# Improving a Three-Helix Minibinder Against a TfoX N-Terminal Domain

The target is a TfoX N-terminal domain-containing protein from the Parcubacteria group; the sequence used may be one domain of it.

Target sequence: MGVSRASFIKYLESKTAKWPRRHIRHLFGSAGFFYGPKLFAFVMEDSFGIKVPQANRRKLLKERGSLPAGRQVRQFFNAGRPFGRWLEVPLPKTNREAAALVPYFRSAYLLARRGAK

The starting binder is a 63-residue minibinder made of three helices.

Starting design: MSTEELYQKAYKEYKKLIKEIGPEKKAKVNRSLIAALAYYSENDGNFAKAFRAIAKIIKRWRQ

Predicted starting complex, target first:
Amino acid sequence: MGVSRASFIKYLESKTAKWPRRHIRHLFGSAGFFYGPKLFAFVMEDSFGIKVPQANRRKLLKERGSLPAGRQVRQFFNAGRPFGRWLEVPLPKTNREAAALVPYFRSAYLLARRGAK
Amino acid sequence: MSTEELYQKAYKEYKKLIKEIGPEKKAKVNRSLIAALAYYSENDGNFAKAFRAIAKIIKRWRQ
């Protein structure tokens, strides 16, 4: 049984609800997760984007970068160009996969917190 | 014009654009818009600049 985009967003909303200064805003077809003014993750139709510390980025690319297209983690591309240190991750298919992603959302949140006041 | 007014103005044009294009172009548009938001969020946190940039992207797609 798969996890839907809506259920994943709701799950993340619940898991991150008590994180200080975290808010979610739906913008132009995506759900954006913010620390104050800083976007740290966004959920699109079939995937989500996340900006994590370089060590987490390397780990995710090493572990999931060679998977089949529907499961592959890649650099986030906009108009054929890689976009900073953002990764694009397919939506989790199971609750276990969704739970495994929460530490990465935490790392992204903390990175945004370090860069904001 | 307030940041929220800039958002609402851009969103009205976004809705028009989405009705005019198919799903492949919609995905490309949405991707470009969230990328602009991410850029301005990281650089200065100025959402007014983000929504102005987003409005320009939408206008170009409607051409």
């Amino acid at each position: 049984m798969g996890v839907s985009r809506a259920s994943f967003i709701k799950y993340l909303e619940s898991k991150t609800a008590k994180w200080p200064r975290r808010h979610i805003r739906h913008l132009f077809g995506s759900a954006g997760f913010f620390y104050g003014p800083k976007l740290f993750a966004f959920v699109m139709e079939d995937s989500f984007g996340i900006k994590v510390p370089q060590a987490n980025r390397r780990k995710l690319l090493k572990e999931r970068g060679s998977l089949p297209a529907g499961r592959q983690v890649r650099q986030f591309f906009n108009a054929g160009r890689p976009f900073g240190r953002w990764l694009e991750v397919p939506l989790p298919k199971t609750n276990r996969e969704a739970a495994a992603l929460v530490p990465y959302f935490r790392s992204a949140y903390l990175l945004a917190r370090r860069g904001a006041k | 014009m307030s940041t929220e007014e800039l958002y609402q103005k851009a969103y009205k044009e976004y809705k028009k654009l989405i009705k005019e294009i198919g799903p492949e172009k919609k995905a490309k548009v949405n991707r470009s818009l969230i990328a602009a938001l991410a850029y301005y969020s990281e650089n200065d946190g100025n959402f007014a600049k983000a929504f102005r940039a987003i409005a320009k992207i939408i206008k170009r797609w409607r051409q």

None of what follows has been tested in the laboratory: structures and outcomes alike are computed predictions.

In the starting model, the target's F28 sits in a pocket of binder side chains. Helix 1 supplies Y7, A10, Y11 and Y14, helix 2 supplies L33, and helix 3 supplies F51 and I54. Helix 2 runs on across the site: I34 lies against the target's S30 and F42, while A35 and A38 nestle by F83 and W86. Charged pairs frame this greasy middle, with binder E4 facing R25, R31 facing E88, and E42 facing K51. On helix 3, F47 rests on F34 and P37. Each design below was compared with the working design, meaning the best one so far.

Design 1. The mutations were Y7K and A10V on helix 1, with A38K and E42L on helix 2. The predicted effect was strongly negative, and the working design stayed as it was. Y7 had covered the target's R25, L27 and F28, and E42 had paired with K51. The model gave no reliable placement for the new side chains, so contacts cannot explain the drop. One likely factor is charge: K7 and K38 bring positive groups to a site that already holds R25 and K51.

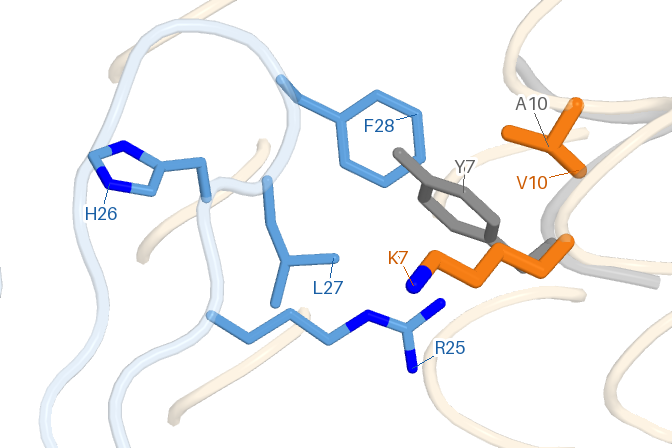
Y7K and A10V laid onto the earlier design's pose, with the old side chains in gray, the new ones in orange and the target's R25, H26, L27 and F28 in blue. Throughout, dashed lines are the polar contacts of just the one model drawn; the text follows the consensus of the predictions, so the two can differ.

Design 2. Helix 2 received R31V and helix 3 received F51L. Predicted affinity was far lower, so neither mutation was kept. R31 had touched the target's F76, bonded to the backbone of F77 and paired with E88; V31 kept only the F76 contact. L51 lost F28 and held L27 weakly. The likely reason is that valine has no charge to offer E88, though the smaller side chain at 51 may share the blame.

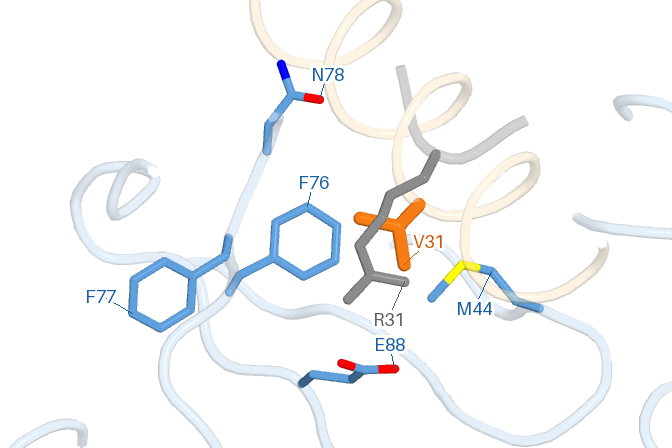
R31V beside the target's M44, F76, F77, N78 and E88.

Design 3. Two neighbouring regions of helix 2 changed, through R31L and L33R. Again the predicted effect was negative by a wide margin, and the design was set aside. L31 still touched the target's F76 but gave up the F77 backbone bond and the E88 salt bridge. R33 stayed against F28 and gained a hydrogen bond to S30. That gain did not make up for the rest, perhaps because a charged side chain suits the greasy surroundings of F28 poorly.

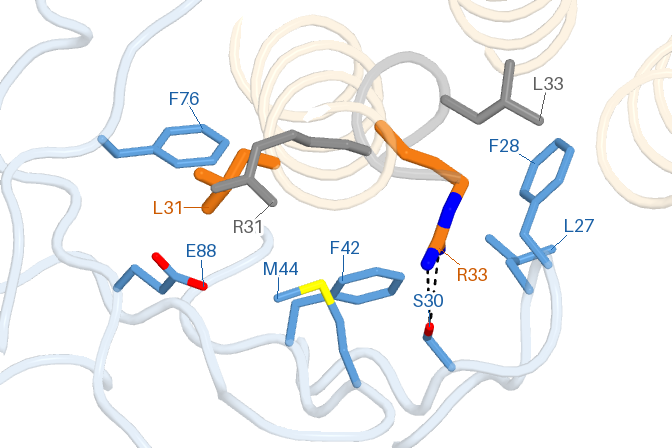
R31L and L33R, with the target's L27, F28, S30, F42, M44, F76 and E88.

Design 4. This one combined S32Q on helix 2 with F47H on helix 3. Predicted affinity was higher, and both mutations passed into the working design. H47 stayed against the target's F34 and P37 and added a hydrogen bond to the backbone of P37. Q32, by contrast, lost the bond S32 had made to N78 and kept only a faint contact. Histidine's mix of aromatic ring and polar groups may account for the gain, but the pair was not separated.

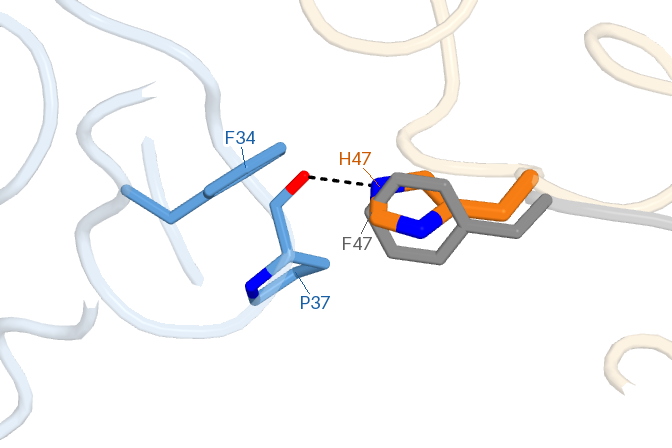
F47H against the target's F34 and P37.

Design 5. Y14F on helix 1 was joined by I34P, A38D and S41D on helix 2. The outcome was a large predicted loss, leaving the working design unchanged. I34 had touched the target's S30 and F42, A38 had sat by F83 and W86, and S41 had bonded to the backbones of P37 and L39. No new side chain was placed reliably. Proline in the middle of a helix usually disrupts it, which is a plausible cause.

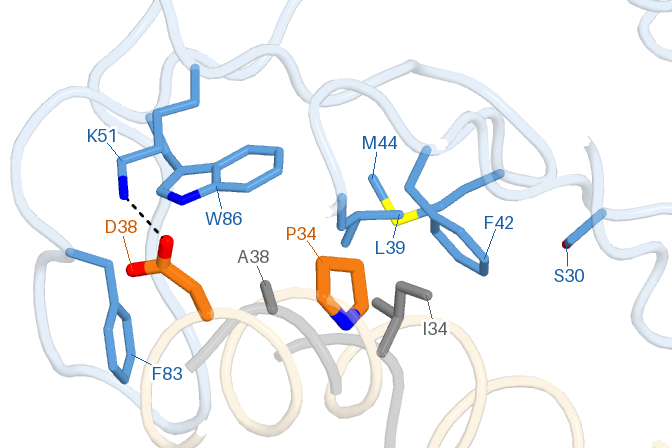
A38D and I34P, with the target's S30, L39, F42, M44, K51, F83 and W86.

Design 6. Y39M on helix 2 and F51W on helix 3 were tried together. Predicted affinity was lower, and the mutations were dropped. M39 kept the contact with the target's F83 that Y39 had made. W51 held F28 but lost L27, while unchanged binder residues Y7 and A10 left F28 and E4 lost its pairing with R25. Tryptophan may simply be too bulky for this spot.

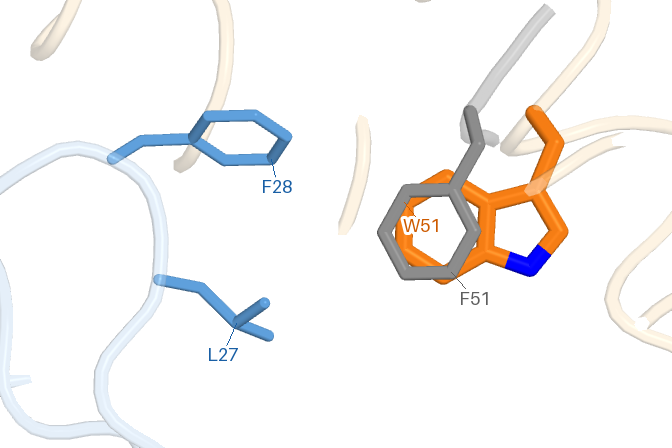
F51W near the target's L27 and F28.

Design 7. Y11Q altered helix 1, and I34G altered helix 2. The predicted effect was negative, so the working design carried on without them. Q11 had only a marginal contact with the target's F28, where Y11 had rested on it. G34 lost S30 and nearly lost F42. Nearby, R31 also gave up F76 and the backbone of F77. Glycine has no side chain to fill the space isoleucine had occupied, a probable contributor.

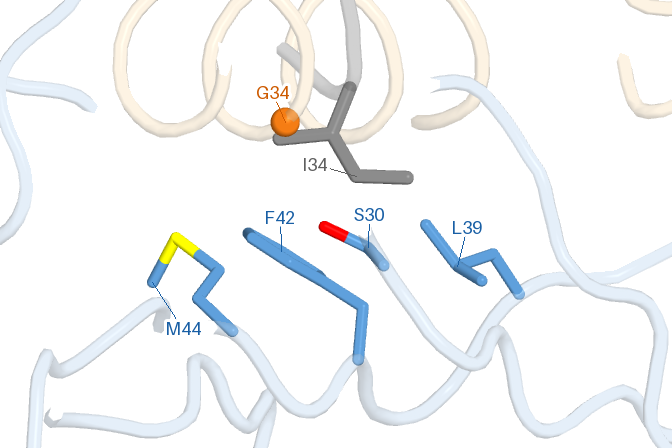
I34G with the target's S30, L39, F42 and M44.

Design 8. Four positions changed: Y11R on helix 1, and Q32G, A38V and E42R on helix 2. Predicted affinity fell a long way, and nothing was carried forward. V38 kept the target's F83 and W86 and even added F42. R42, however, lost the salt bridge with K51 and the bond to W86, and R11 moved off F28. Placing arginine opposite K51 sets like charges against each other, a reasonable suspect among the four.

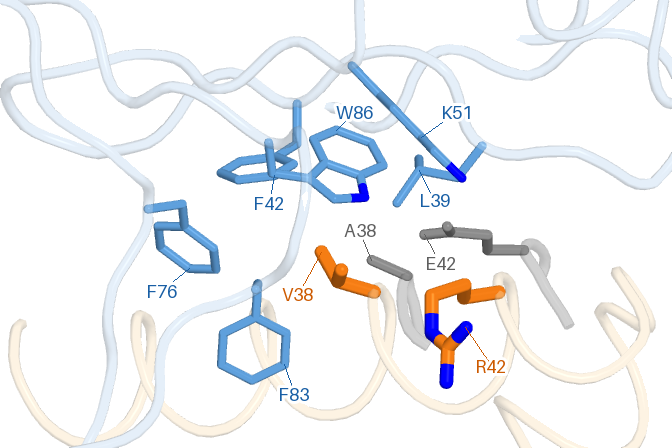
A38V and E42R, with the target's L39, F42, K51, F76, F83 and W86.

Design 9. Here helix 1 took Y14A and helix 2 took I34V. The predicted effect was strongly negative; the working design did not move. A14 still touched the target's F28, and V34 reached F42, M44 and F76 but no longer S30. The whole pose shifted, with Y7 and A10 coming away from F28. Losing the large aromatic ring at 14 may have loosened the grip on F28.

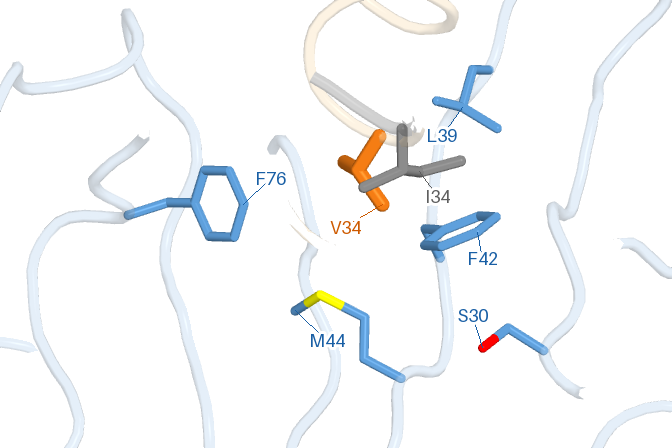
I34V with the target's S30, L39, F42, M44 and F76.

Design 10. The mutations were Y7R on helix 1 and L33A, L37Y and S41A on helix 2. This design came out lower in predicted affinity and was not adopted. R7 sat near the target's R25, a repulsive pairing of like charges. A33 still touched F28, and Y37 reached L27 and L39 as well as F34. A41 lost the backbone bonds to P37 and L39, and H47 came away from F34 and P37. Alanine's lack of a polar group plausibly explains the loss at 41.

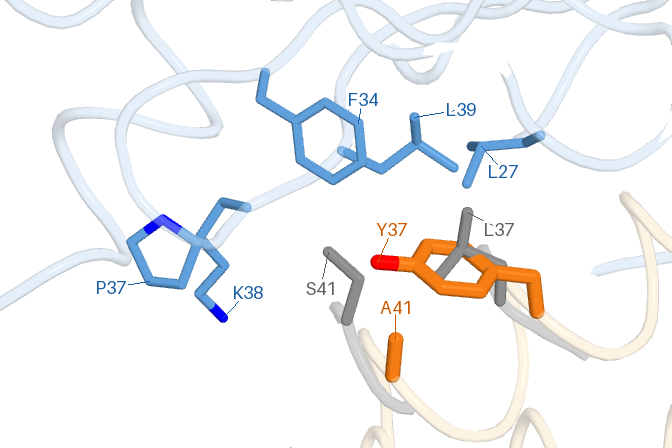
L37Y and S41A near the target's L27, F34, P37, K38 and L39.

Design 11. Both mutations fell on helix 2: R31K and I34M. The predicted effect was positive, and the pair joined the working design. K31 preserved the target contacts of R31, namely F76, the F77 backbone and E88, and added M44. M34 kept S30 and F42 while extending to L27 and F28. Methionine's longer, greasy side chain probably helps it reach more of this surface, though the two changes were never tested apart.

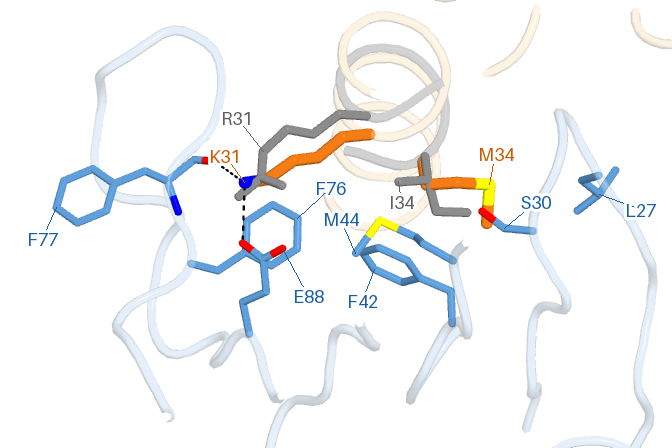
R31K and I34M, with the target's L27, S30, F42, M44, F76, F77 and E88.

Design 12. The same two positions changed again, to K31H and M34V. Predicted affinity dropped sharply, and the lysine and methionine remained. H31 touched the target's M44 and F76 but lost the F77 backbone bond and the E88 salt bridge. V34 was left with F42 alone, giving up L27, F28 and S30. Valine's shorter reach fits that shrinkage.

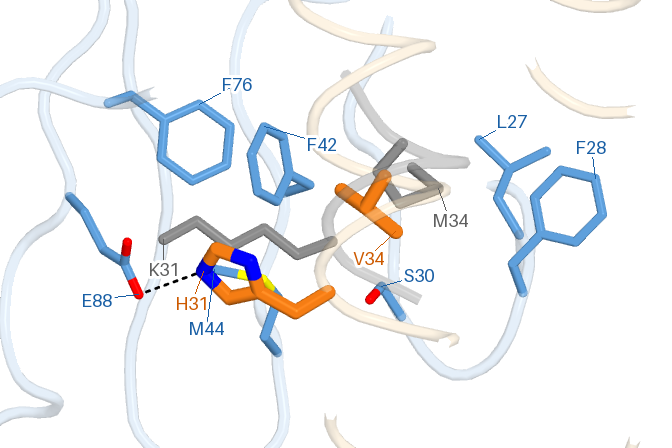
K31H and M34V beside the target's L27, F28, S30, F42, M44, F76 and E88.

Design 13. Y14W on helix 1 came with K26R, A27K and K28E at the start of helix 2. Predicted affinity was higher, and all four entered the working design. W14 stayed on the target's F28 and G29, although Y14's backbone bonds there were gone. R26 formed a salt bridge with E45, and K27 formed one with D46; neither position had held a steady contact before. Opposite charges offer a sensible explanation, with credit shared. One possible cost was K31 lying close to R74, another positive residue.

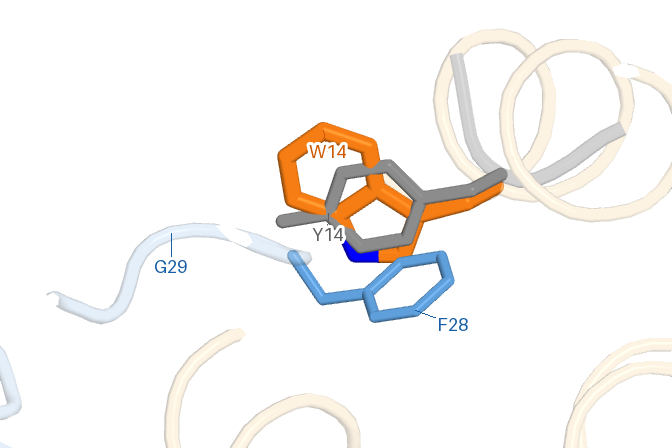
Y14W over the target's F28 and G29.

Design 14. Four side chains were trimmed: Y11F on helix 1, L33A and L37A on helix 2, and I54A on helix 3. The predicted effect was negative and large, so the originals stayed. A33 and A54 still touched the target's F28, but A37 lost F34 and L39, and F51 came off F28. Less greasy surface is the likely common thread.

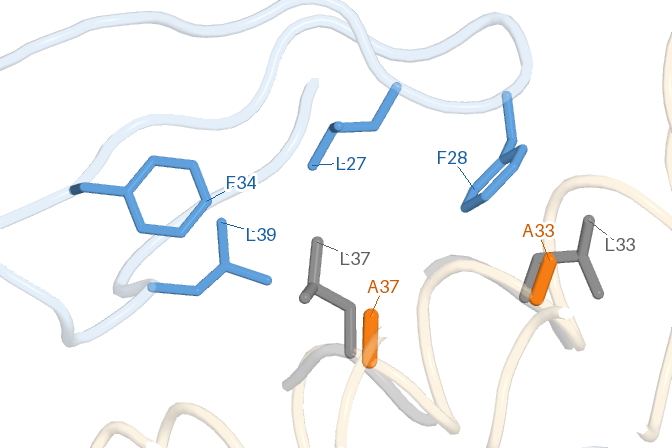
L37A and L33A, with the target's L27, F28, F34 and L39.

Design 15. R26Y and A38I, both on helix 2, made up this design. It fell far below the working design in predicted affinity and was rejected. Y26 could not keep the salt bridge with the target's E45, since tyrosine carries no positive charge. I38 kept F83 and W86 and added F42 and F76, so its contacts alone do not explain the loss.

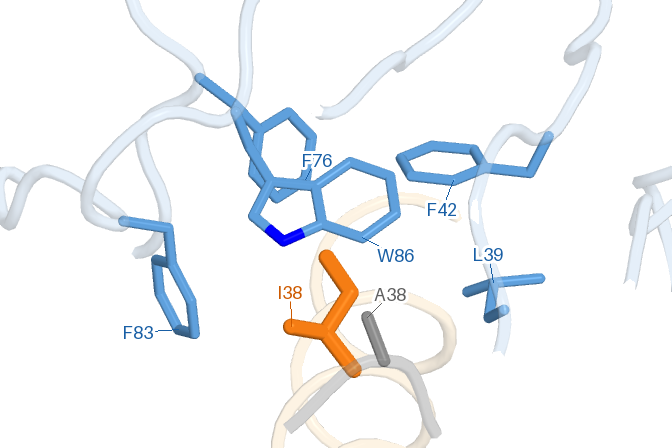
A38I among the target's L39, F42, F76, F83 and W86.

Design 16. Helix 1 took Y11A and helix 2 took E28Q. Predicted affinity was lower, and the working design kept its tyrosine and glutamate. Neither position had more than a marginal contact before, Y11 with the target's F28 and E28 with A79. Elsewhere, W14 lost G29 and K31 lost its bond to the F77 backbone. The contacts do not show clearly why these mutations would cause that.

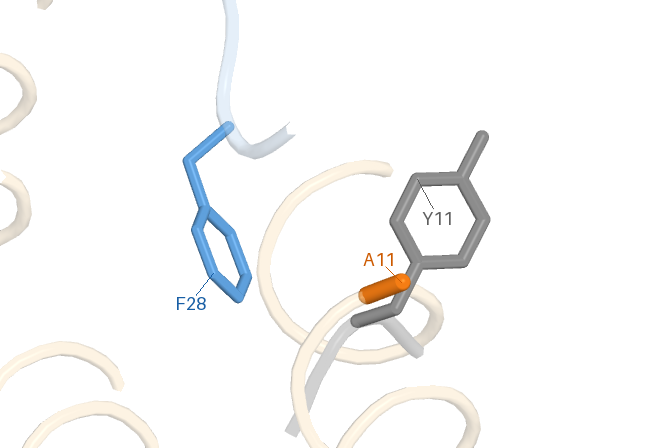
Y11A near the target's F28.

Design 17. The mutations were E4R on helix 1 and A38E on helix 2. The predicted effect was strongly negative, and neither was kept. R4 lost the salt bridge with the target's R25, as expected when a negative charge becomes positive. E38 held F83 and W86 and gained a salt bridge with K51, yet R26 lost E45. The new pairing evidently did not offset the losses.

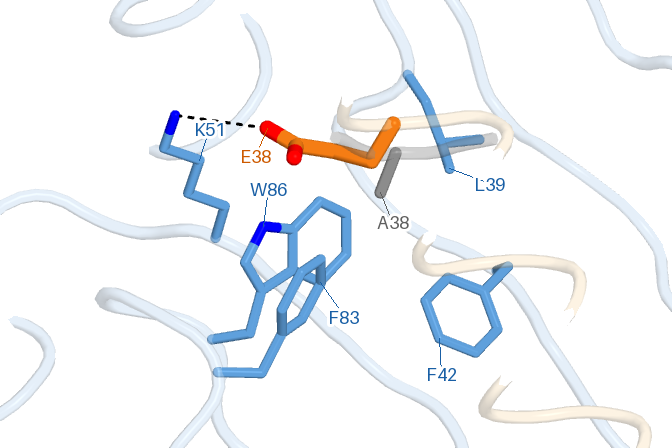
A38E with the target's L39, F42, K51, F83 and W86.

The best design overall was therefore Design 13, which carries Y14W, K26R, A27K, K28E, R31K, S32Q, I34M and F47H relative to the start. Its predicted affinity is far higher than the starting design's, and its modelled interface is confident.

Final design: MSTEELYQKAYKEWKKLIKEIGPEKRKEVNKQLMAALAYYSENDGNHAKAFRAIAKIIKRWRQ

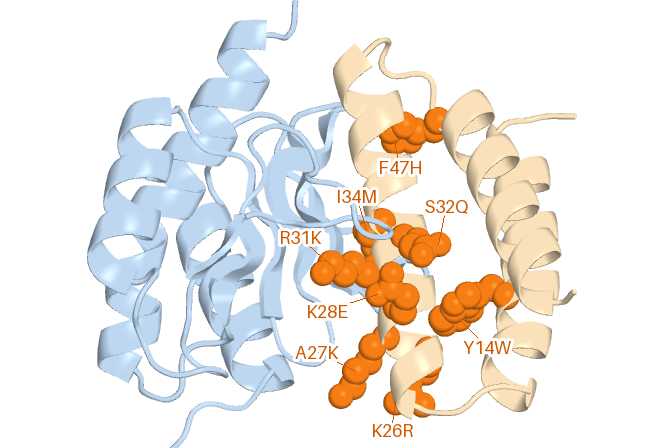
The whole final complex, target in pale blue and binder in pale orange, with the side chains that differ from the start as orange spheres.

What does this target want from a binder? The predictions favor a greasy, partly aromatic enclosure for the target's F28, built from binder Y7, A10, W14, L33, F51 and I54. Positive charge at 7 and trimming at 33 both appeared only in losing designs, as did leucine or tryptophan at 51. At 14, tryptophan was kept, while phenylalanine and alanine were not.

Along helix 2, position 34 favors a long, flexible, greasy side chain: methionine was kept, whereas proline, glycine and valine fell short. Position 31 favors a positive charge facing E88, since valine, leucine and histidine all lost that pairing. Position 38 seems best left as alanine; lysine, aspartate, valine, isoleucine and glutamate all came in losing designs, even when they added contacts. Leucine 37 and serine 41 also look worth keeping.

At the edges, the predictions favor negative charge at 4 and 42, facing R25 and K51, and positive charge at 26 and 27, facing E45 and D46. Histidine at 47 suits F34 and P37. Avoid like charges near R25 and K51, and avoid proline within helix 2. Because every design combined mutations, these lessons are well-supported suspicions rather than isolated effects.